Scientist: Let's start with the two sequences and the site.
Target, a YopX family protein: MKYKFRAWDTALNLWIAWEEMIRGDLSYYFSNDRYVMSGFTGIKDCRGVDIYEHDLIFHYHSNIDLRLSGIVEFKVDWSGFYFAGNRRLNTNTRYEVLGDQFLNPELIQKEKIT
Starting binder, a nanobody: QVQLQESGGGLVQAGGSLRLSCAASGSISGLLSMGWYRQAPGKLRELVAAITSFGGTNYADSVKGRFTISRDNAKNTVYLQMNSLKAEDTAVYYCNAEILRGSKADEYWGQGTQVTVSS

This is the structural model for those sequences.
């Protein structure tokens, strides 16, 4: 399935998987501000892990020794998923999912410091 | 329409263990989650542990590594195994269930069971 989501439950502080939502009532999850919806980007990281909105991802550009990390976001004006400012996600790049902004807020602070 | 029956509370010495149980009866179709909350005198009720209908779990930071939530689907019962208990764990513990009814989640609560940890 190319199009799927997961939902951050702000009351229970856990992720609700797509498979759980579709066995229930999708309109409940999408219509309730308790849940923060995170879209699947269509891209897997180097370990086969699905990359979602709100994930913290890493890319090492070995040719120029450049290390990039950032939160995945969907940019409406550019119709795509981006990280590290203006870097568009694509299928030809090796990424690593480090965590996400909800479960791993401490990783976000460390990346900003460095 | 849904009743939650808690058991297993009591008095225990610091470092000890207790196992709380919460049995759900009645119409539980549409169950979203079950969990445990606690409230000490003069404090707000706080989430201790939750388990979703598909087995996802979360814990308050203060109990991680010491408490384990689990669910027996056949008995519609949720358990809280409480190890390495501390005086700070003293509270009334409440079972909670969230059940989707139409487009809204209804919440159900047990009457609470007292846990007292003596030093």
Where does the nanobody sit?

Colleague: On a patch where a helix (E19 to R23, then S27 to Y29) meets strands carrying D9, N13, L14, I16 and Y35, with loop residues L11's neighbor L12, G24, D25 and R34 alongside. So it offers acids, arginines, tyrosines and a little grease. In the binder, CDR2 covers L12, L14, E20 and R23, while CDR1 and CDR3 cover Y28. Binder E98 pairs with target R34. Numbering simply runs along each chain. Every structure and binding effect we discuss is computed, and no experiment has tested any of it.

Scientist: Take S53P in CDR2 together with S103A in CDR3. What happens?

Colleague: The pair is expected to hurt badly, so the baseline stays. S53 only grazes target E20 and S103 only grazes Y28, so little contact is at stake. The model can't place the variant reliably, which leaves no new contacts to read. Proline's rigidity may disturb the CDR2 loop, but the two swaps aren't separated.

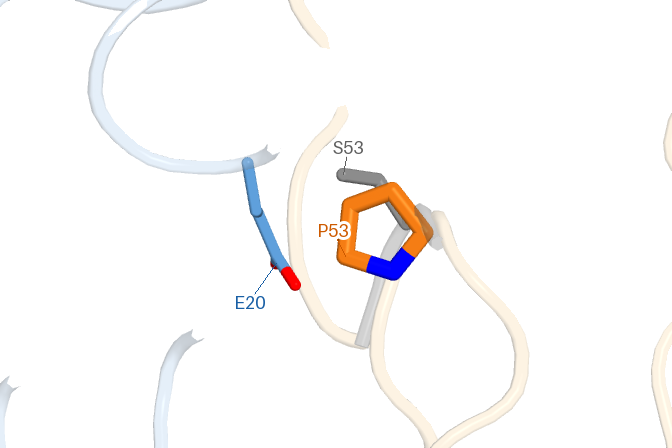
S53P in orange over the old side chain in gray, laid onto the earlier design's pose, with target E20 in blue. These views use one predicted model apiece and draw its polar contacts as dashes; a bond that most other predictions lack is treated as absent in the text.

Scientist: Next, T57S with N58R, neighbors at the end of CDR2?

Colleague: Predicted affinity drops sharply, and the baseline is unchanged. The N58 side chain hydrogen-bonds to the backbone of target L12 and N13 and also rests against N13 and L14; T57 just brushes L14. Arginine is much larger and charged, so it may not fit where asparagine does. The serine swap can't be ruled out as a contributor.

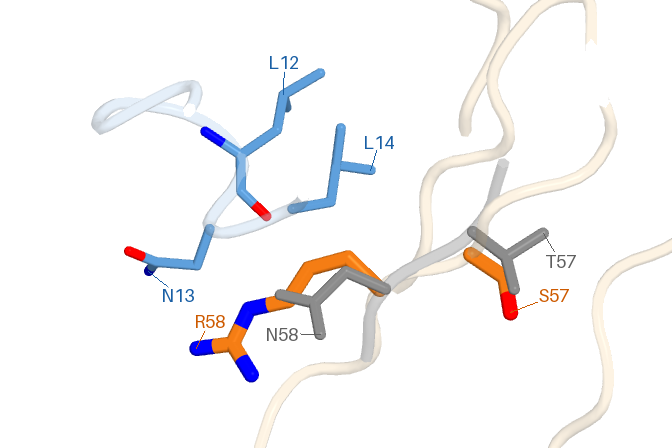
N58R and T57S beside target L12, N13 and L14.

Scientist: And A105H, late in CDR3?

Colleague: It is expected to hurt a great deal; we keep the baseline. A105 is a small side chain lying against target Y28. Histidine is bulkier and more polar, and no dependable placement comes out of the model. Lack of room is a plausible reason.

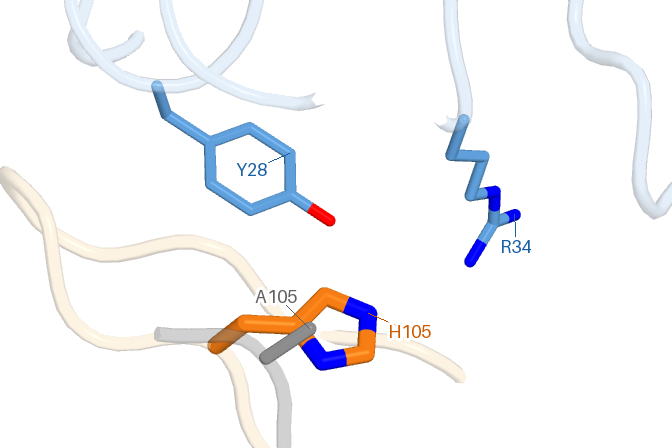
A105H beside target Y28 and R34.

Scientist: What does T57P do on its own?

Colleague: Predicted affinity falls heavily, so the baseline holds. T57 has only marginal contact with target L14, so lost contact hardly explains this. Proline restricts the backbone, and the likelier problem is the loop's shape.

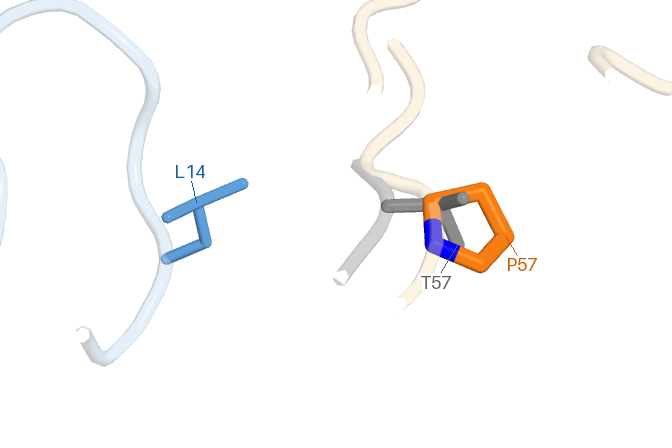
T57P laid onto the earlier design's pose, with target L14.

Scientist: Then T57V in CDR2 combined with A105W in CDR3?

Colleague: Another large predicted loss, and no change to the baseline. Position 57 is at the edge of L14, while A105 lies directly on Y28. Tryptophan is far bigger than alanine and may crowd that spot, though the pair doesn't show which swap does the damage.

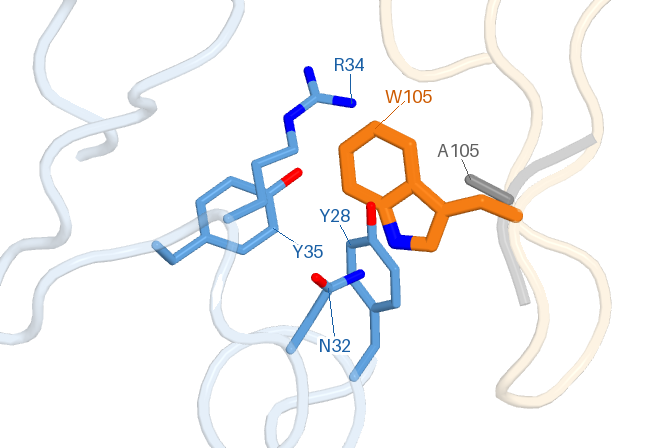
A105W laid onto the earlier design's pose, with target Y28, N32, R34 and Y35.

Scientist: Moving to CDR1, how does L32N fare?

Colleague: It is expected to hurt strongly, leaving the baseline as it is. L32 rests its greasy side chain on the ring of target Y28. Asparagine is shorter and polar, so it probably gives up much of that packing. The variant's own pose is too uncertain to show more.

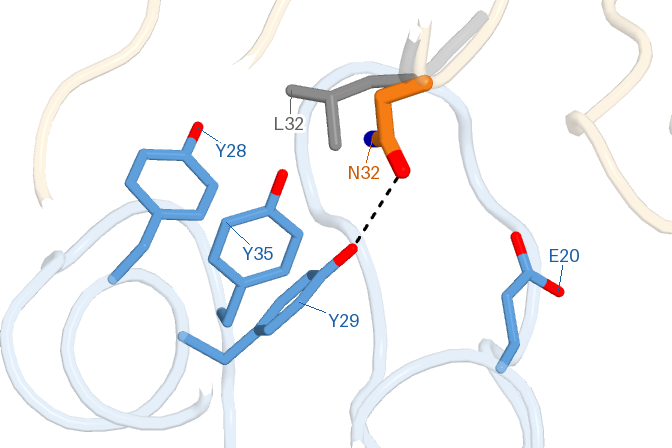
L32N beside target E20, Y28, Y29 and Y35.

Scientist: What about its neighbor, S33F?

Colleague: Predicted affinity decreases greatly, and the baseline remains. S33 has only a light touch on target L12. Phenylalanine brings much more bulk, and the likely trouble is finding space for it, although without a trustworthy pose that stays a guess.

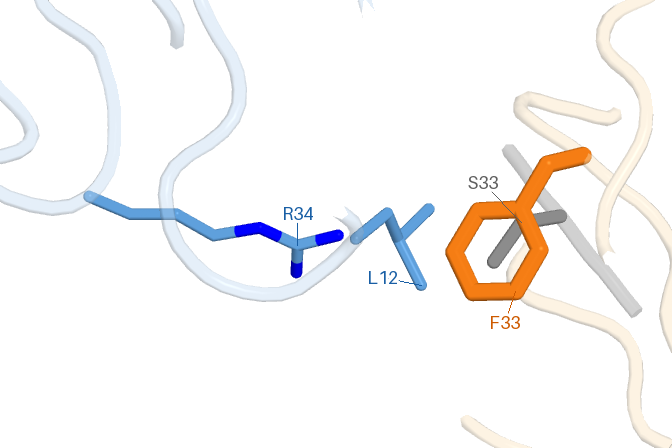
S33F beside target L12 and R34.

Scientist: Back at 105, how about A105V?

Colleague: Also expected to hurt badly; the baseline stands. Valine is nonpolar like alanine and only modestly larger, yet the model loses its grip on the complex. That hints at a tight fit against Y28.

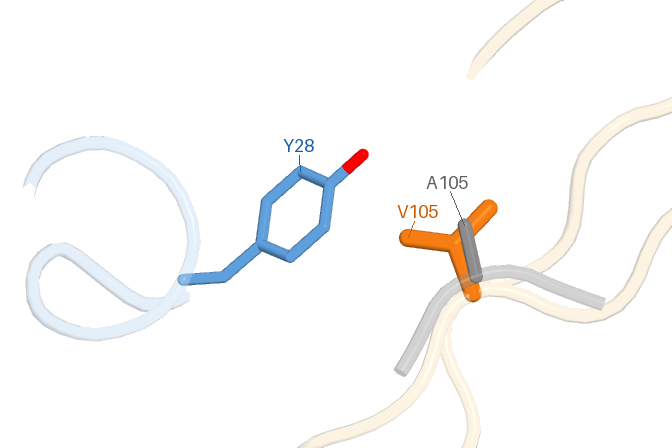
A105V laid onto the earlier design's pose, with target Y28.

Scientist: T52E in CDR2, paired with A105L in CDR3?

Colleague: Predicted affinity drops steeply, so nothing carries forward. T52 packs on target L14 and hydrogen-bonds to E20. Glutamate would put a negative charge near that acid, a probable source of repulsion. Leucine also enlarges position 105, so the blame can't be divided.

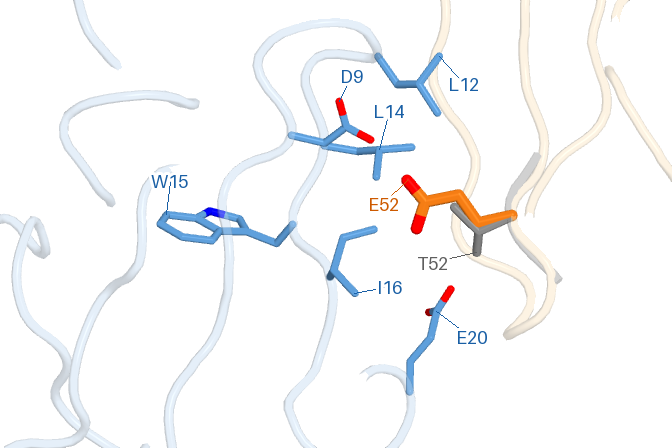
T52E laid onto the earlier design's pose, with target D9, L12, L14, W15, I16 and E20.

Scientist: Now S53W, alone in CDR2?

Colleague: This swap is expected to help, and it joins the baseline. Where S53 merely grazes E20, W53 packs on target R23, and its backbone hydrogen-bonds to E20. Nearby, L31 gains a backbone hydrogen bond to R23, while F54 gains packing on E19 and a backbone hydrogen bond to E20. A broad aromatic surface probably suits the arginine side chain.

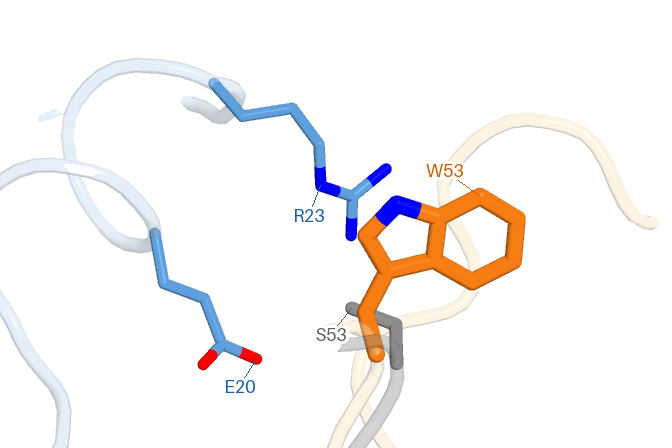
S53W beside target E20 and R23.

Scientist: With W53 in place, what does T52F do?

Colleague: It is expected to hurt severely; the W53 design remains the baseline. T52 packs on target L14 and I16 and hydrogen-bonds to E20. Phenylalanine can't make that side-chain hydrogen bond and is much larger, either of which may matter. No reliable pose shows which.

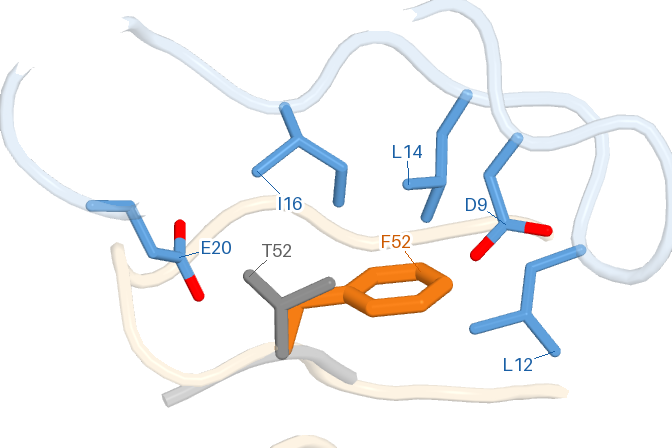
T52F laid onto the earlier design's pose, with target D9, L12, L14, I16 and E20.

Scientist: L32E, in CDR1?

Colleague: Predicted affinity decreases by a wide margin, and the baseline stays put. The leucine's packing on Y28 is replaced by a negative charge on a patch that includes acids such as D9 and E20. Repulsion is a reasonable suspicion, but the variant has no pose firm enough to confirm it.

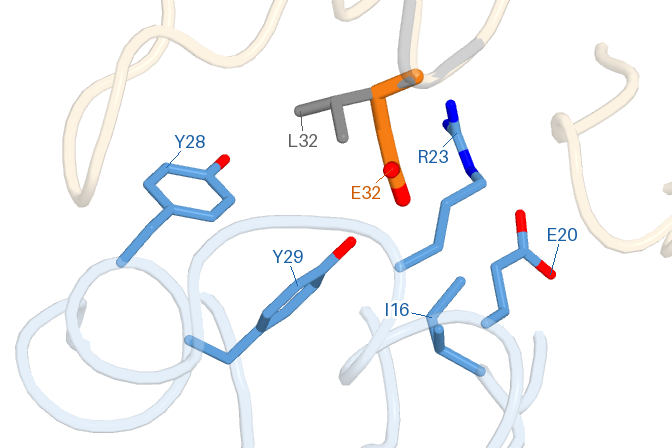
L32E laid onto the earlier design's pose, with target I16, E20, R23, Y28 and Y29.

Scientist: L100I, in CDR3?

Colleague: It is expected to hurt, though less drastically, so L100 stays. Leucine packs on target G24, D25 and Y28; isoleucine keeps Y28, picks up Y29 and leaves G24 and D25. L32 gains packing on Y29, but L31 loses its backbone hydrogen bond to R23. The two side chains are equally greasy, so the difference in shape seems to matter.

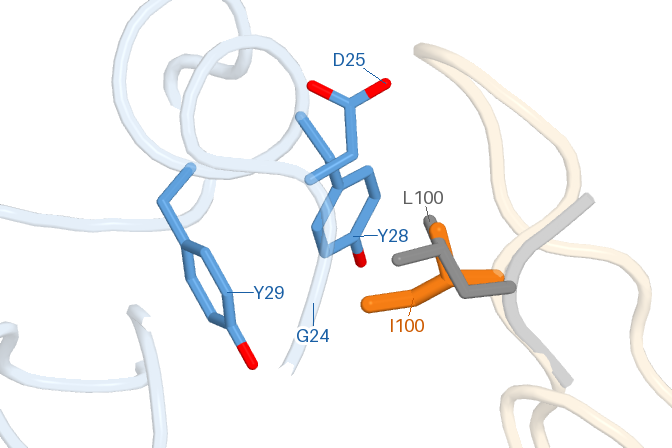
L100I beside target G24, D25, Y28 and Y29.

Scientist: G102L, a little further along CDR3?

Colleague: Predicted affinity is essentially unchanged, so the baseline isn't replaced. G102 only skims target D25, and L102 finds no steady contact. S103 does gain a hydrogen bond to D25, but apparently without a net benefit. A greasy side chain with nothing to pack on has little to offer.

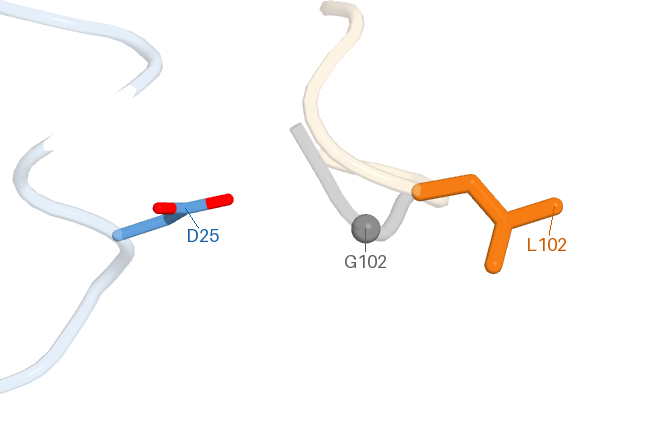
G102L beside target D25.

Scientist: L32K, back in CDR1?

Colleague: This one is expected to help, and K32 joins W53 in the baseline. Lysine still packs on Y28, adds Y35 and forms a salt bridge with target D9. There are costs: K32 is near the like-charged R34, E98 now sits near D9, and L100 no longer packs on D25. The likely gain is a long side chain that can both pack and meet an acid.

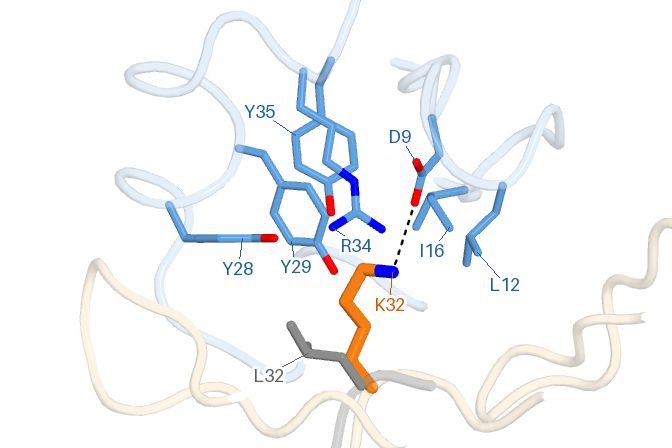
L32K beside target D9, L12, I16, Y28, Y29, R34 and Y35.

Scientist: A50M with F54W, both in CDR2?

Colleague: The pair is expected to hurt badly; the baseline holds. A50 is a small contact on target L12. F54 packs on E19, E20 and R23 and has a backbone hydrogen bond to E20. Both swaps add bulk, which may be too much here, but this variant can't say which matters more.

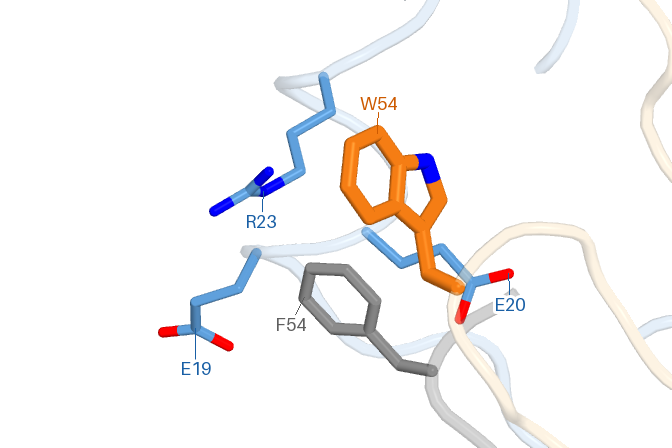
F54W beside target E19, E20 and R23.

Scientist: F54W again, this time with L100I?

Colleague: Predicted affinity decreases, so neither swap is kept. W54 still packs on E19, E20 and R23 but loses the backbone hydrogen bond to E20. I100 packs on Y28 and Y29 just as L100 does, and L31 loses its backbone hydrogen bond to R23. Those lost bonds fit the result, without dividing it between the swaps.

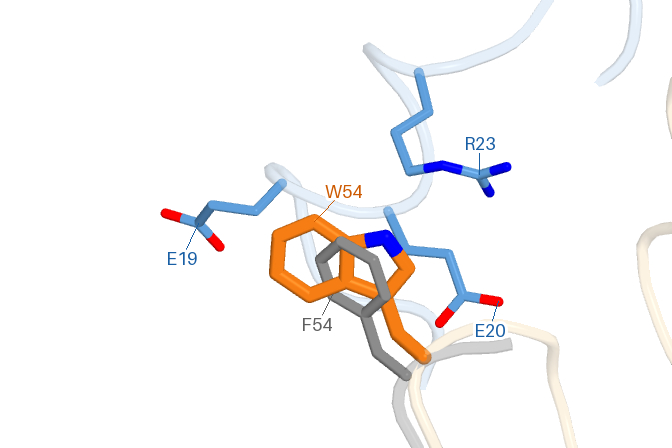
F54W beside target E19, E20 and R23.

Scientist: N58G in CDR2 with L100Y in CDR3?

Colleague: Together they are expected to help, and both enter the baseline. G58 gives up asparagine's hydrogen bonds and keeps only slight contact. Y100 packs on R23, G24 and Y29, and hydrogen-bonds to Y29 and to the backbone of E20. K32 shifts its packing from Y28 and Y35 to Y29 and hydrogen-bonds to Y35, while L47 adds packing on N13. Tyrosine, both aromatic and polar, plausibly outweighs the loss at 58, but the swaps aren't tested apart.

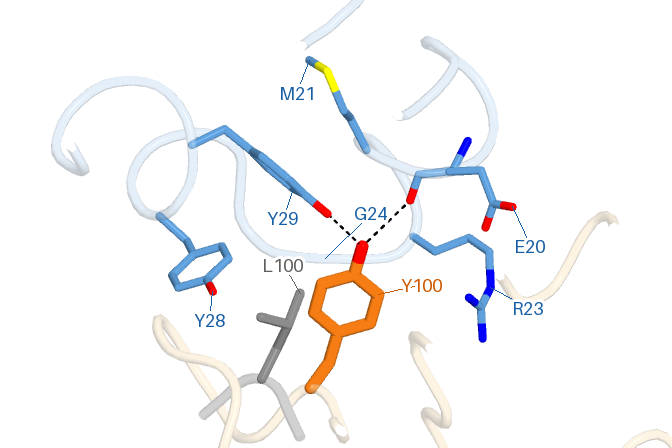
L100Y beside target E20, M21, R23, G24, Y28 and Y29.

Scientist: And F54W by itself on this baseline?

Colleague: It is expected to hurt, so F54 stays. W54 keeps E20 and R23 but loses packing on E19 and its backbone hydrogen bond to E20. T52 and W53 lose their hydrogen bonds to E20 too, and one new bond from Y100 to E20 doesn't appear to compensate. The larger ring seems to unsettle its neighbors.

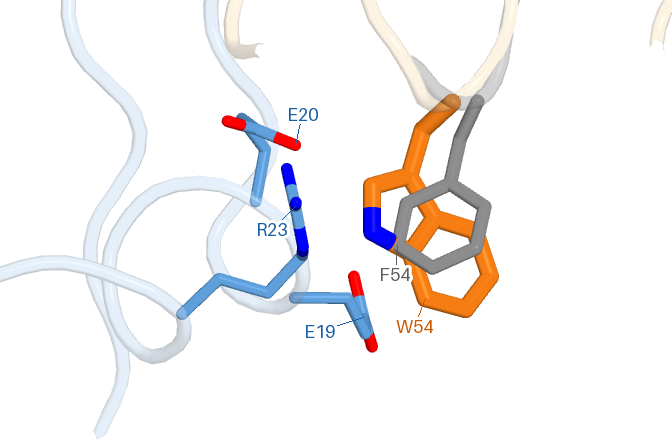
F54W beside target E19, E20 and R23.

Scientist: So which design ends up on top?

Colleague: The one carrying L32K, S53W, N58G and L100Y. Its predicted affinity is far better than the starting design's, though the modeled interface is only moderately confident.
Best design: QVQLQESGGGLVQAGGSLRLSCAASGSISGLKSMGWYRQAPGKLRELVAAITWFGGTGYADSVKGRFTISRDNAKNTVYLQMNSLKAEDTAVYYCNAEIYRGSKADEYWGQGTQVTVSS

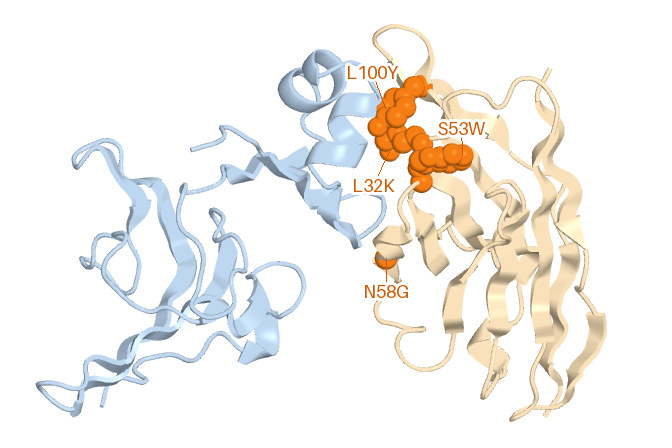
The whole final complex, target in pale blue and binder in pale orange, with side chains that differ from the start as orange spheres.

Scientist: What does this target want from a binder, then?

Colleague: The predictions favor a different side chain for each part of the patch. At 32, they favor a long, positive one that reaches D9 and packs on the tyrosines; short polar N and negative E both do badly. At 53, a broad aromatic suits R23. At 54, phenylalanine beats tryptophan, which fares worse alone and appears in two other losing variants.

At 100, tyrosine looks best for the R23, G24 and Y29 area, with the caveat that it arrives alongside N58G. Isoleucine alone is worse than leucine.

Scientist: And what should be avoided?

Colleague: Bulk at 105, where alanine meets Y28: H and V fail alone, and W and L fail in pairs. Keep T52, which touches L14 and bonds to E20; F fails alone and E fails in a pair. Phenylalanine at 33 and proline at 57 also look harmful. Position 58 tolerates glycine when Y100 is present, while arginine there fails alongside T57S. Position 102 seems indifferent to leucine. E98 pairs with R34 throughout the modeled designs we can compare, but no swap tests it, so keeping it is simply the cautious choice.